The target was a DUF1798 domain-containing protein from Bacillota: MDLQDITKTLKHHLILLKNKYEMNEPPASMRDKSFFQQVKEETTPIYDLLEEWEALGLQTVKERKVNVHPHQITSTKENMELLLMHSYYVDVKRKRYMELYNSITYIFDQLIEELQ

The starting binder was this nanobody, numbered sequentially along its chain: QVQLVESGGGLVQPGGSLRLSCAASGFTDPLLKVIWMGWFRQAPGQGLEAVAAIFVKGGITYYADSVKGRFTISRDNSKNTLYLQMNSLRAEDTAVYYCAAWVYIRGRRSGSEDYWGQGTLVTVSS

Predicted starting complex, target first:
């Protein structure tokens, strides 16, 4: 997958994560480790995509193919990792959640547009 | 060689306190990112129960309803040690307590792994 395709896939995940946060479904039970296993299984593919996305994103910026700074790539990966956990554990207020969501969306949309 | 070793368990009277420690070793791999660490417990004849967790990025803590206000999880990053301060202990807190960690290892096809300690027994009895 090229950078545009990975970014579109991650944006799709971002939308699903926001829906999960807005459903406000806390863990079914803390008495069973199955919820922690579920979070691990569901988020591991997204961590894998984020590693690939960052590597391709930094290379694309170095090659001057997009108008995005390297720090914006690194910060967006870090913000997405944080948002992943907030989406499952619903442990931050909506304002903070949406600040992360909007900052990630801004960079994803810029990459998708510029790589057409 | 990631290894988790619990200590600090023992016999205590109801209303007493204990502090559990989990020494983590082998977390020096630069490709290894710790996602969360936590405490689980298993009472005789029961399944594993999640007690408390700390998410390393952001320092966010989570507690089971049964222990909120009585237990405090903390982590000393400089010593790579996880703690559980247990106050106002009750008979129902009697269990083997396990330390656990979920990590992500970069450069592997499936980079996610969890590690578990061998457990430390806490007995709350008069």
């Amino acid at each position: 997958m090229d950078l545009q395709d990975i970014t579109k896939t991650l944006k799709h995940h971002l939308i699903l994560l926001k829906n999960k946060y807005e459903m406000n479904e806390p863990p079914a039970s803390m008495r069973d480790k199955s919820f922690f296993q579920q979070v691990k299984e569901e988020t591991t593919p997204i961590y894998d995509l984020l590693e690939e996305w960052e590597a391709l994103g930094l290379q694309t910026v170095k090659e001057r193919k997009v108008n995005v700074h390297p720090h914006q790539i690194t910060s967006t990966k870090e913000n997405m990792e944080l948002l992943l956990m907030h989406s499952y554990y619903v442990d931050v207020k909506r304002k903070r959640y949406m600040e992360l969501y909007n900052s990630i969306t801004y960079i994803f949309d810029q990459l998708i547009e510029e790589l057409q | 060689q990631v290894q988790l070793v619990e200590s600090g368990g023992g016999l205590v009277q109801p209303g007493g306190s204990l502090r559990l420690s989990c020494a983590a070793s082998g977390f020096t791999d630069p490709l290894l990112k710790v996602i969360w660490m936590g405490w689980f417990r298993q009472a005789p004849g029961q399944g594993l129960e999640a007690v408390a967790a700390i998410f390393v990025k952001g320092g966010i803590t989570y507690y089971a309803d049964s222990v909120k206000g009585r237990f405090t999880i903390s982590r000393d990053n400089s010593k790579n040690t996880l703690y559980l301060q247990m106050n106002s202990l009750r008979a129902e807190d009697t269990a083997v307590y396990y330390c656990a960690a979920w990590v992500y290892i970069r450069g592997r096809r499936s980079g996610s792994e969890d590690y578990w300690g061998q457990g430390t027994l806490v007995t709350v009895s008069s």

Every structure and outcome here was computed, so each verdict rests on a prediction rather than an assay.

## Design 1: K57L

K57L likely favored complex formation. In the binder's CDR2, Lys57 had rested against the target's Glu78 and Leu82 without forming a salt bridge. Leucine kept both neighbors and added Glu81, which suggests that nonpolar packing served this spot better than charge. This became the working design.

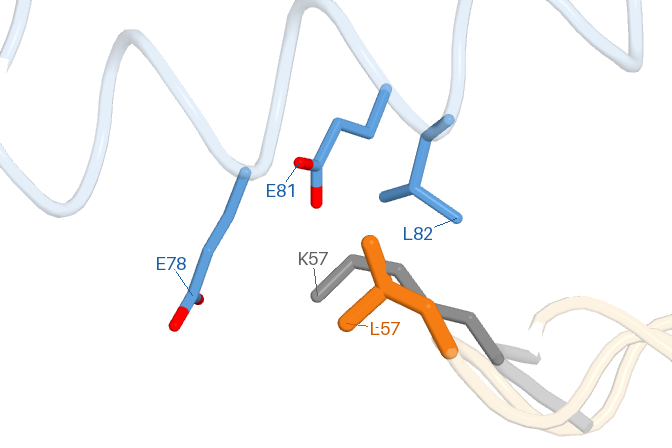
K57L, with the old side chain gray, the new one orange, and target Glu78, Glu81 and Leu82 blue. These views use one predicted model apiece and draw its polar contacts as dashes; some don't hold up in repeat predictions, and the text doesn't count them.

## Design 2: K33P+R108N

The model said K33P+R108N weakened the interface. Lys33 in CDR1 had formed salt bridges with the target's Glu51 and Glu81, while Arg108 in CDR3 only grazed Asp48. The variant could not be placed reliably. Losing lysine's charge is a plausible cause, but the mutations came together, and both were dropped.

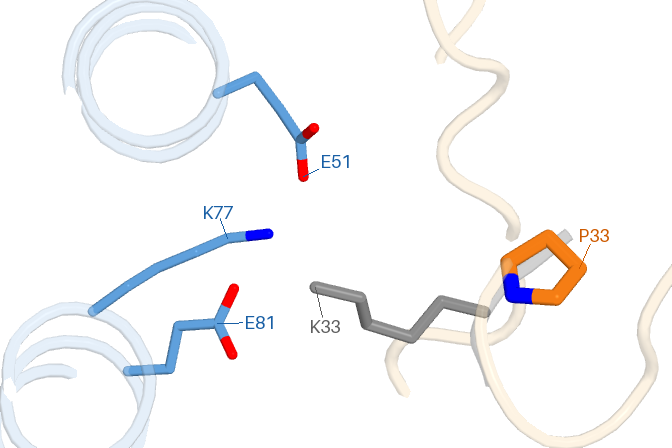
K33P beside target Glu51, Lys77 and Glu81.

## Design 3: Y62F

Y62F left the binder's predicted hold neither tighter nor looser. Tyr62 in CDR2 had touched the target's Met30, Phe36 and Tyr89, whereas phenylalanine kept only Tyr89. The hydroxyl seemed dispensable, but with nothing gained, tyrosine stayed.

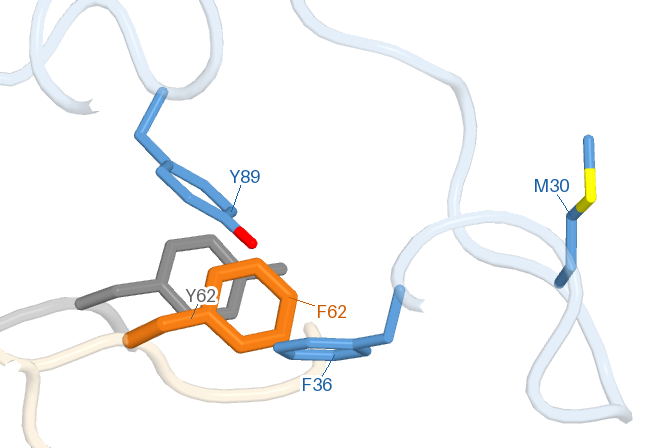
Y62F beside target Met30, Phe36 and Tyr89.

## Design 4: I35F

The binder bearing I35F was predicted to fall far short of the working design. Ile35 in CDR1 had sat against the target's Tyr47, and with phenylalanine no dependable binding arrangement emerged. Both side chains are hydrophobic, so the trouble was probably the ring's size or shape.

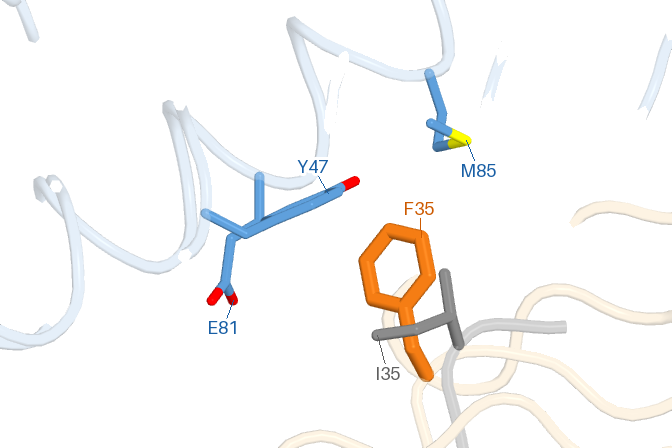
I35F near target Tyr47, Glu81 and Met85.

## Design 5: R108I

With R108I, the binder likely ranked above the working design. Arginine and isoleucine at this CDR3 position both merely brushed the target's Asp48, so the contacts did not explain the gain. The mutation was carried forward alongside K57L.

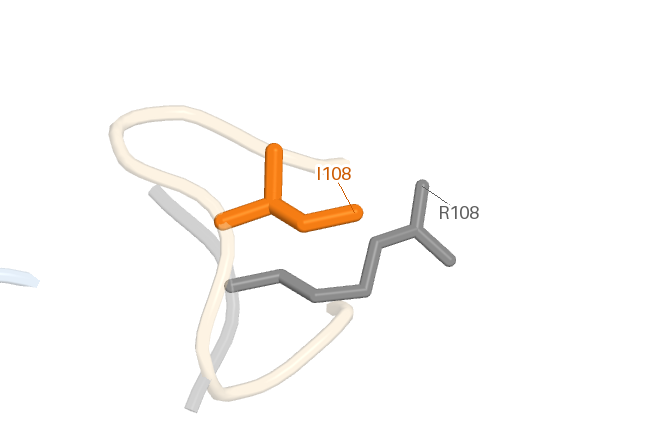
R108I, with no target residue near enough to draw.

## Design 6: Y104N

When Y104N was modeled, the complex was greatly destabilized. Tyr104 in CDR3 had lain across the target's Thr44, Tyr47, Asp48 and Glu51, hydrogen bonding to Asp48. Asparagine hardly reached that helix, suggesting that the broad ring mattered. Elsewhere, framework contacts with the target's Lys33 disappeared, and new ones, including a salt bridge from binder Arg106 to target Glu54, did not compensate.

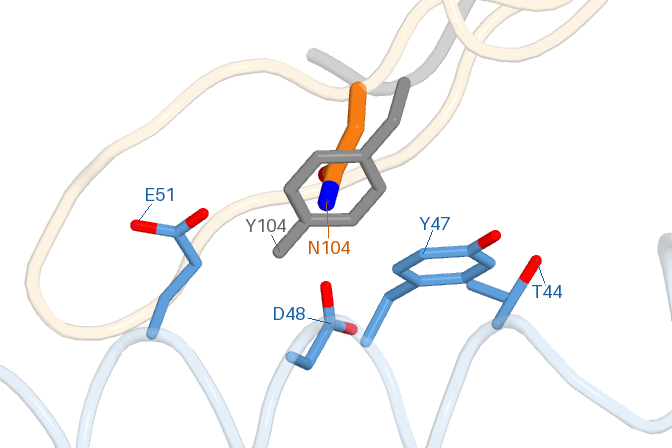
Y104N beside target Thr44, Tyr47, Asp48 and Glu51.

## Design 7: L57I

L57I likely disfavored complex formation. The binder's Leu57 had met the target's Glu81 and Leu82, but isoleucine lost Leu82. Since these side chains are isomers, shape is the natural suspect: branching closer to the backbone may have spoiled the fit. Leucine stayed.

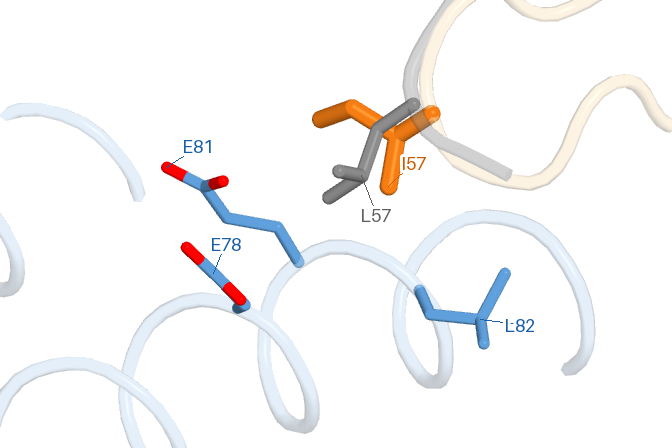
L57I beside target Glu78, Glu81 and Leu82.

## Design 8: G58L

According to the model, G58L severely weakened the interface. Gly58 in CDR2 had skimmed the target's Leu82, and the leucine variant found no convincing placement. Glycine fits tight spaces and allows unusual backbone angles, and either property could have been needed here.

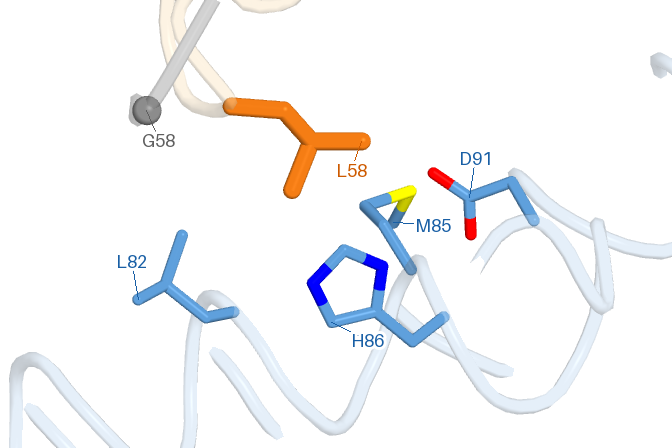
G58L near target Leu82, Met85, His86 and Asp91.

## Design 9: I60L+S110G

With I60L+S110G, the computed hold on the target became tighter. In CDR2, Leu60 kept isoleucine's contact with the target's His86 but lost Asp91. In CDR3, Gly110 gave up serine's side-chain hydrogen bond to the target's Asp48 and retained the backbone one. Binder Tyr62 also parted from target Tyr89. These losses did not explain the improvement, and neither mutation could be credited alone. Both joined the working design.

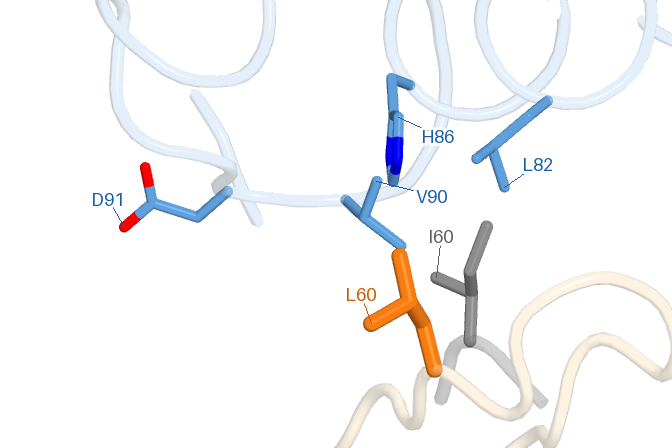
I60L near target Leu82, His86, Val90 and Asp91.

## Design 10: Y62S

The binder bearing Y62S underperformed the working design in the prediction. Serine still touched the target's Met30, but the binder's framework residue Ala50 lost contact with target Phe36. Given that phenylalanine had been tolerated, an aromatic ring here may have supported the surrounding interface.

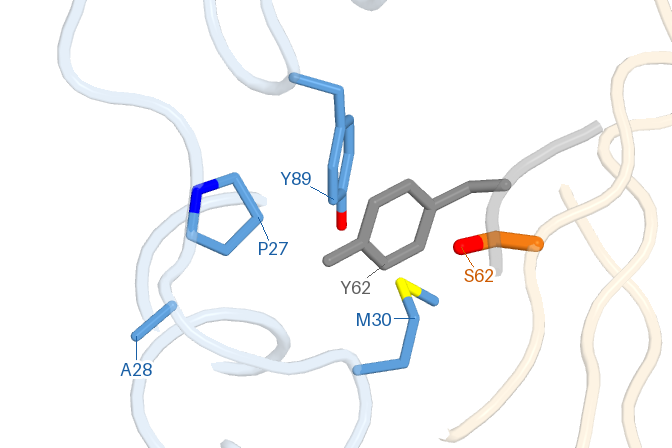
Y62S near target Pro27, Ala28, Met30 and Tyr89.

## Design 11: R106Y+S112E

With R106Y+S112E, the binder likely ranked far below the working design. In CDR3, Arg106 had formed a salt bridge with the target's Glu51, and Ser112 had leaned on Lys40. The variant had no trustworthy bound structure. Removing a positive charge and adding a negative one near an acidic stretch of helix may have hurt, though the blame could not be divided.

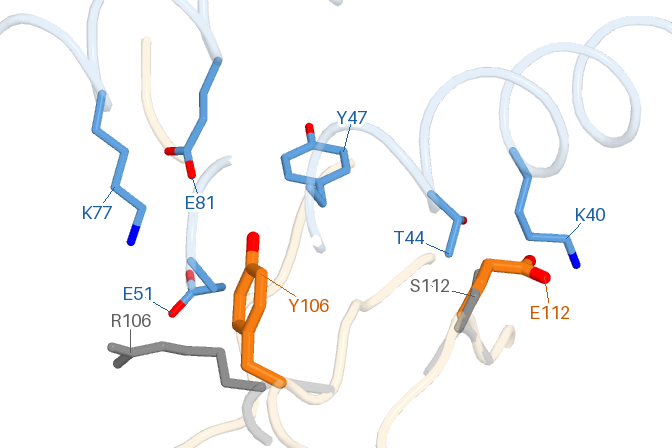
R106Y+S112E laid onto the earlier design's pose, near target Lys40, Thr44, Glu51 and Lys77.

## Design 12: W102F

Modeling W102F gave a much less stable complex. Trp102 in CDR3 had spanned the target's Lys40 and Tyr47, while phenylalanine reached only Lys40. Being aromatic was apparently not enough without tryptophan's larger double ring.

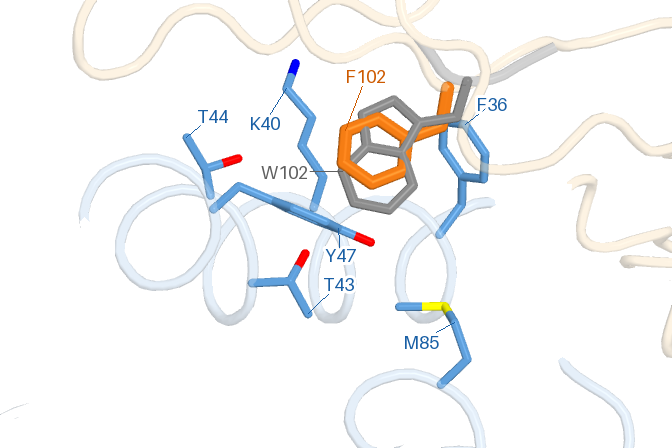
W102F among target Phe36, Lys40, Tyr47 and Met85.

## Design 13: I35F+Y104R

I35F+Y104R likely disfavored complex formation, and by a wide margin. Both new residues still touched the target's Tyr47. Arg104 replaced tyrosine's hydrogen bond with salt bridges to target Asp48 and Glu51, while binder Arg106 lost its own bridge to Glu51. I35F had already fared badly alone, so arginine's effect remained uncertain, but its salt bridges did not rescue the pair.

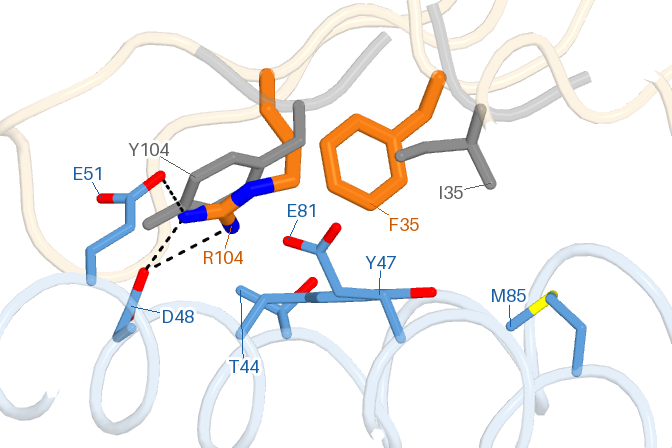
I35F+Y104R near target Tyr47, Asp48 and Glu51.

## Design 14: F55Y+I108V

The model indicated that F55Y+I108V weakened the interface. Phe55 in CDR2 had nestled against the target's Met85 and Tyr89. Tyrosine kept Met85 and hydrogen bonded to target Tyr47 and the Glu81 backbone, while the Tyr89 contact passed to binder Tyr62. Val108, like isoleucine, scarcely met the target's Asp48. Burying a hydroxyl may have cost more than its bonds repaid, but neither mutation was tested alone.

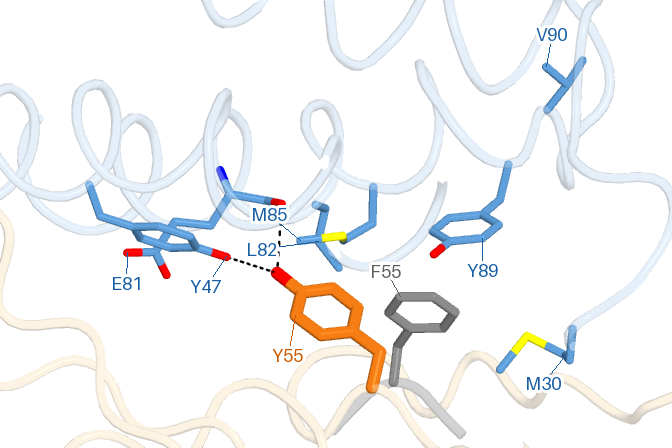
F55Y among target Tyr47, Glu81, Met85 and Tyr89.

## Design 15: E113S

E113S loosened the binder's predicted hold. Neither glutamate nor serine at this CDR3 position contacted the target consistently, and binder Tyr62 actually regained target Tyr89. The contacts left this loss unexplained.

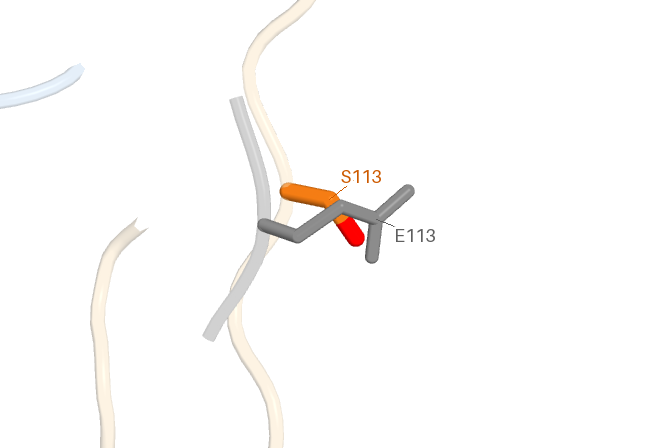
E113S, with no target residue near enough to draw.

## Design 16: L57P+G111D

The binder bearing L57P+G111D was predicted to perform far worse than the working design. Leu57 had covered the target's Glu78, Glu81 and Leu82, and Gly111 in CDR3 had just reached Thr44. The model could not settle on a complex. Either proline's rigidity or aspartate's added bulk and charge might have disturbed a loop.

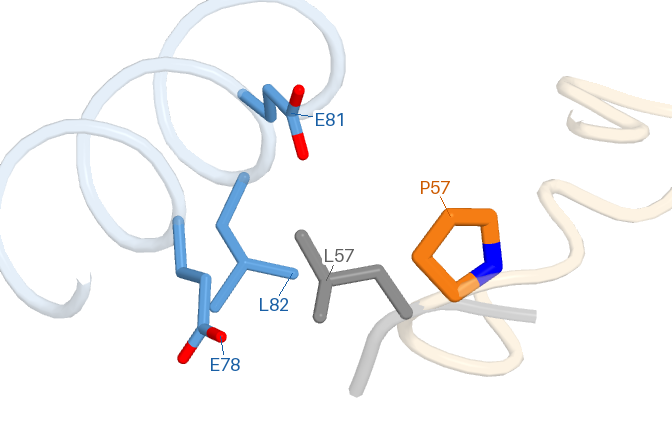
L57P beside target Glu78, Glu81 and Leu82.

## What the predictions favored

The best design carried K57L+I60L+R108I+S110G: QVQLVESGGGLVQPGGSLRLSCAASGFTDPLLKVIWMGWFRQAPGQGLEAVAAIFVLGGLTYYADSVKGRFTISRDNSKNTLYLQMNSLRAEDTAVYYCAAWVYIRGIRGGSEDYWGQGTLVTVSS

It ranked far above the start as a predicted binder, with moderate confidence in its modeled interface.

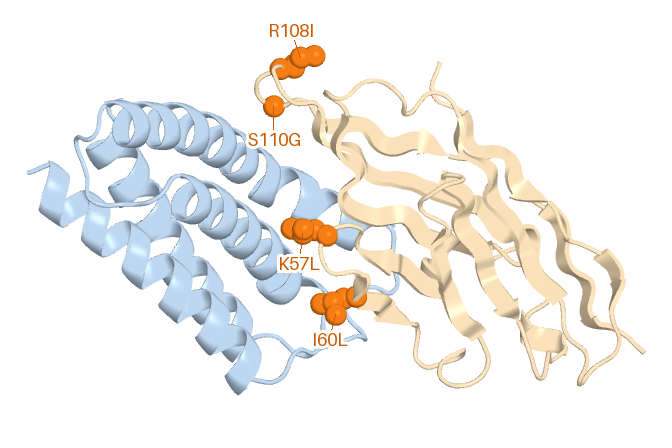
The final complex, target pale blue and binder pale orange, with side chains changed from the start as orange spheres.

So what did this target want? Along its helix from Lys40 to Glu51, the predictions favored large aromatics, the binder's Trp102 and Tyr104, with compact Ile35 beside target Tyr47. Around them, salt bridges joined binder Lys33 to Glu51 and Glu81, binder Arg106 to Glu51, and binder Asp114 to Lys40, though none was tested in isolation. The binder's Trp36, Phe40 and Ala50, never varied, met target Phe36.

Facing the target's stretch from Glu78 to Tyr89, the favored CDR2 was largely nonpolar, with Phe55, Leu57, a small Gly58 and Leu60, followed by an aromatic ring at 62. In CDR3, Gly110 was favored jointly with Leu60, while Ile108 and Glu113 were preferred for unclear reasons.

The predictions argued against shrinking the binder's aromatics at 62, 102 or 104, adding bulk at 35 or 58, changing the branching at 57, or trusting extra polar bonds to make up for a poorer fit.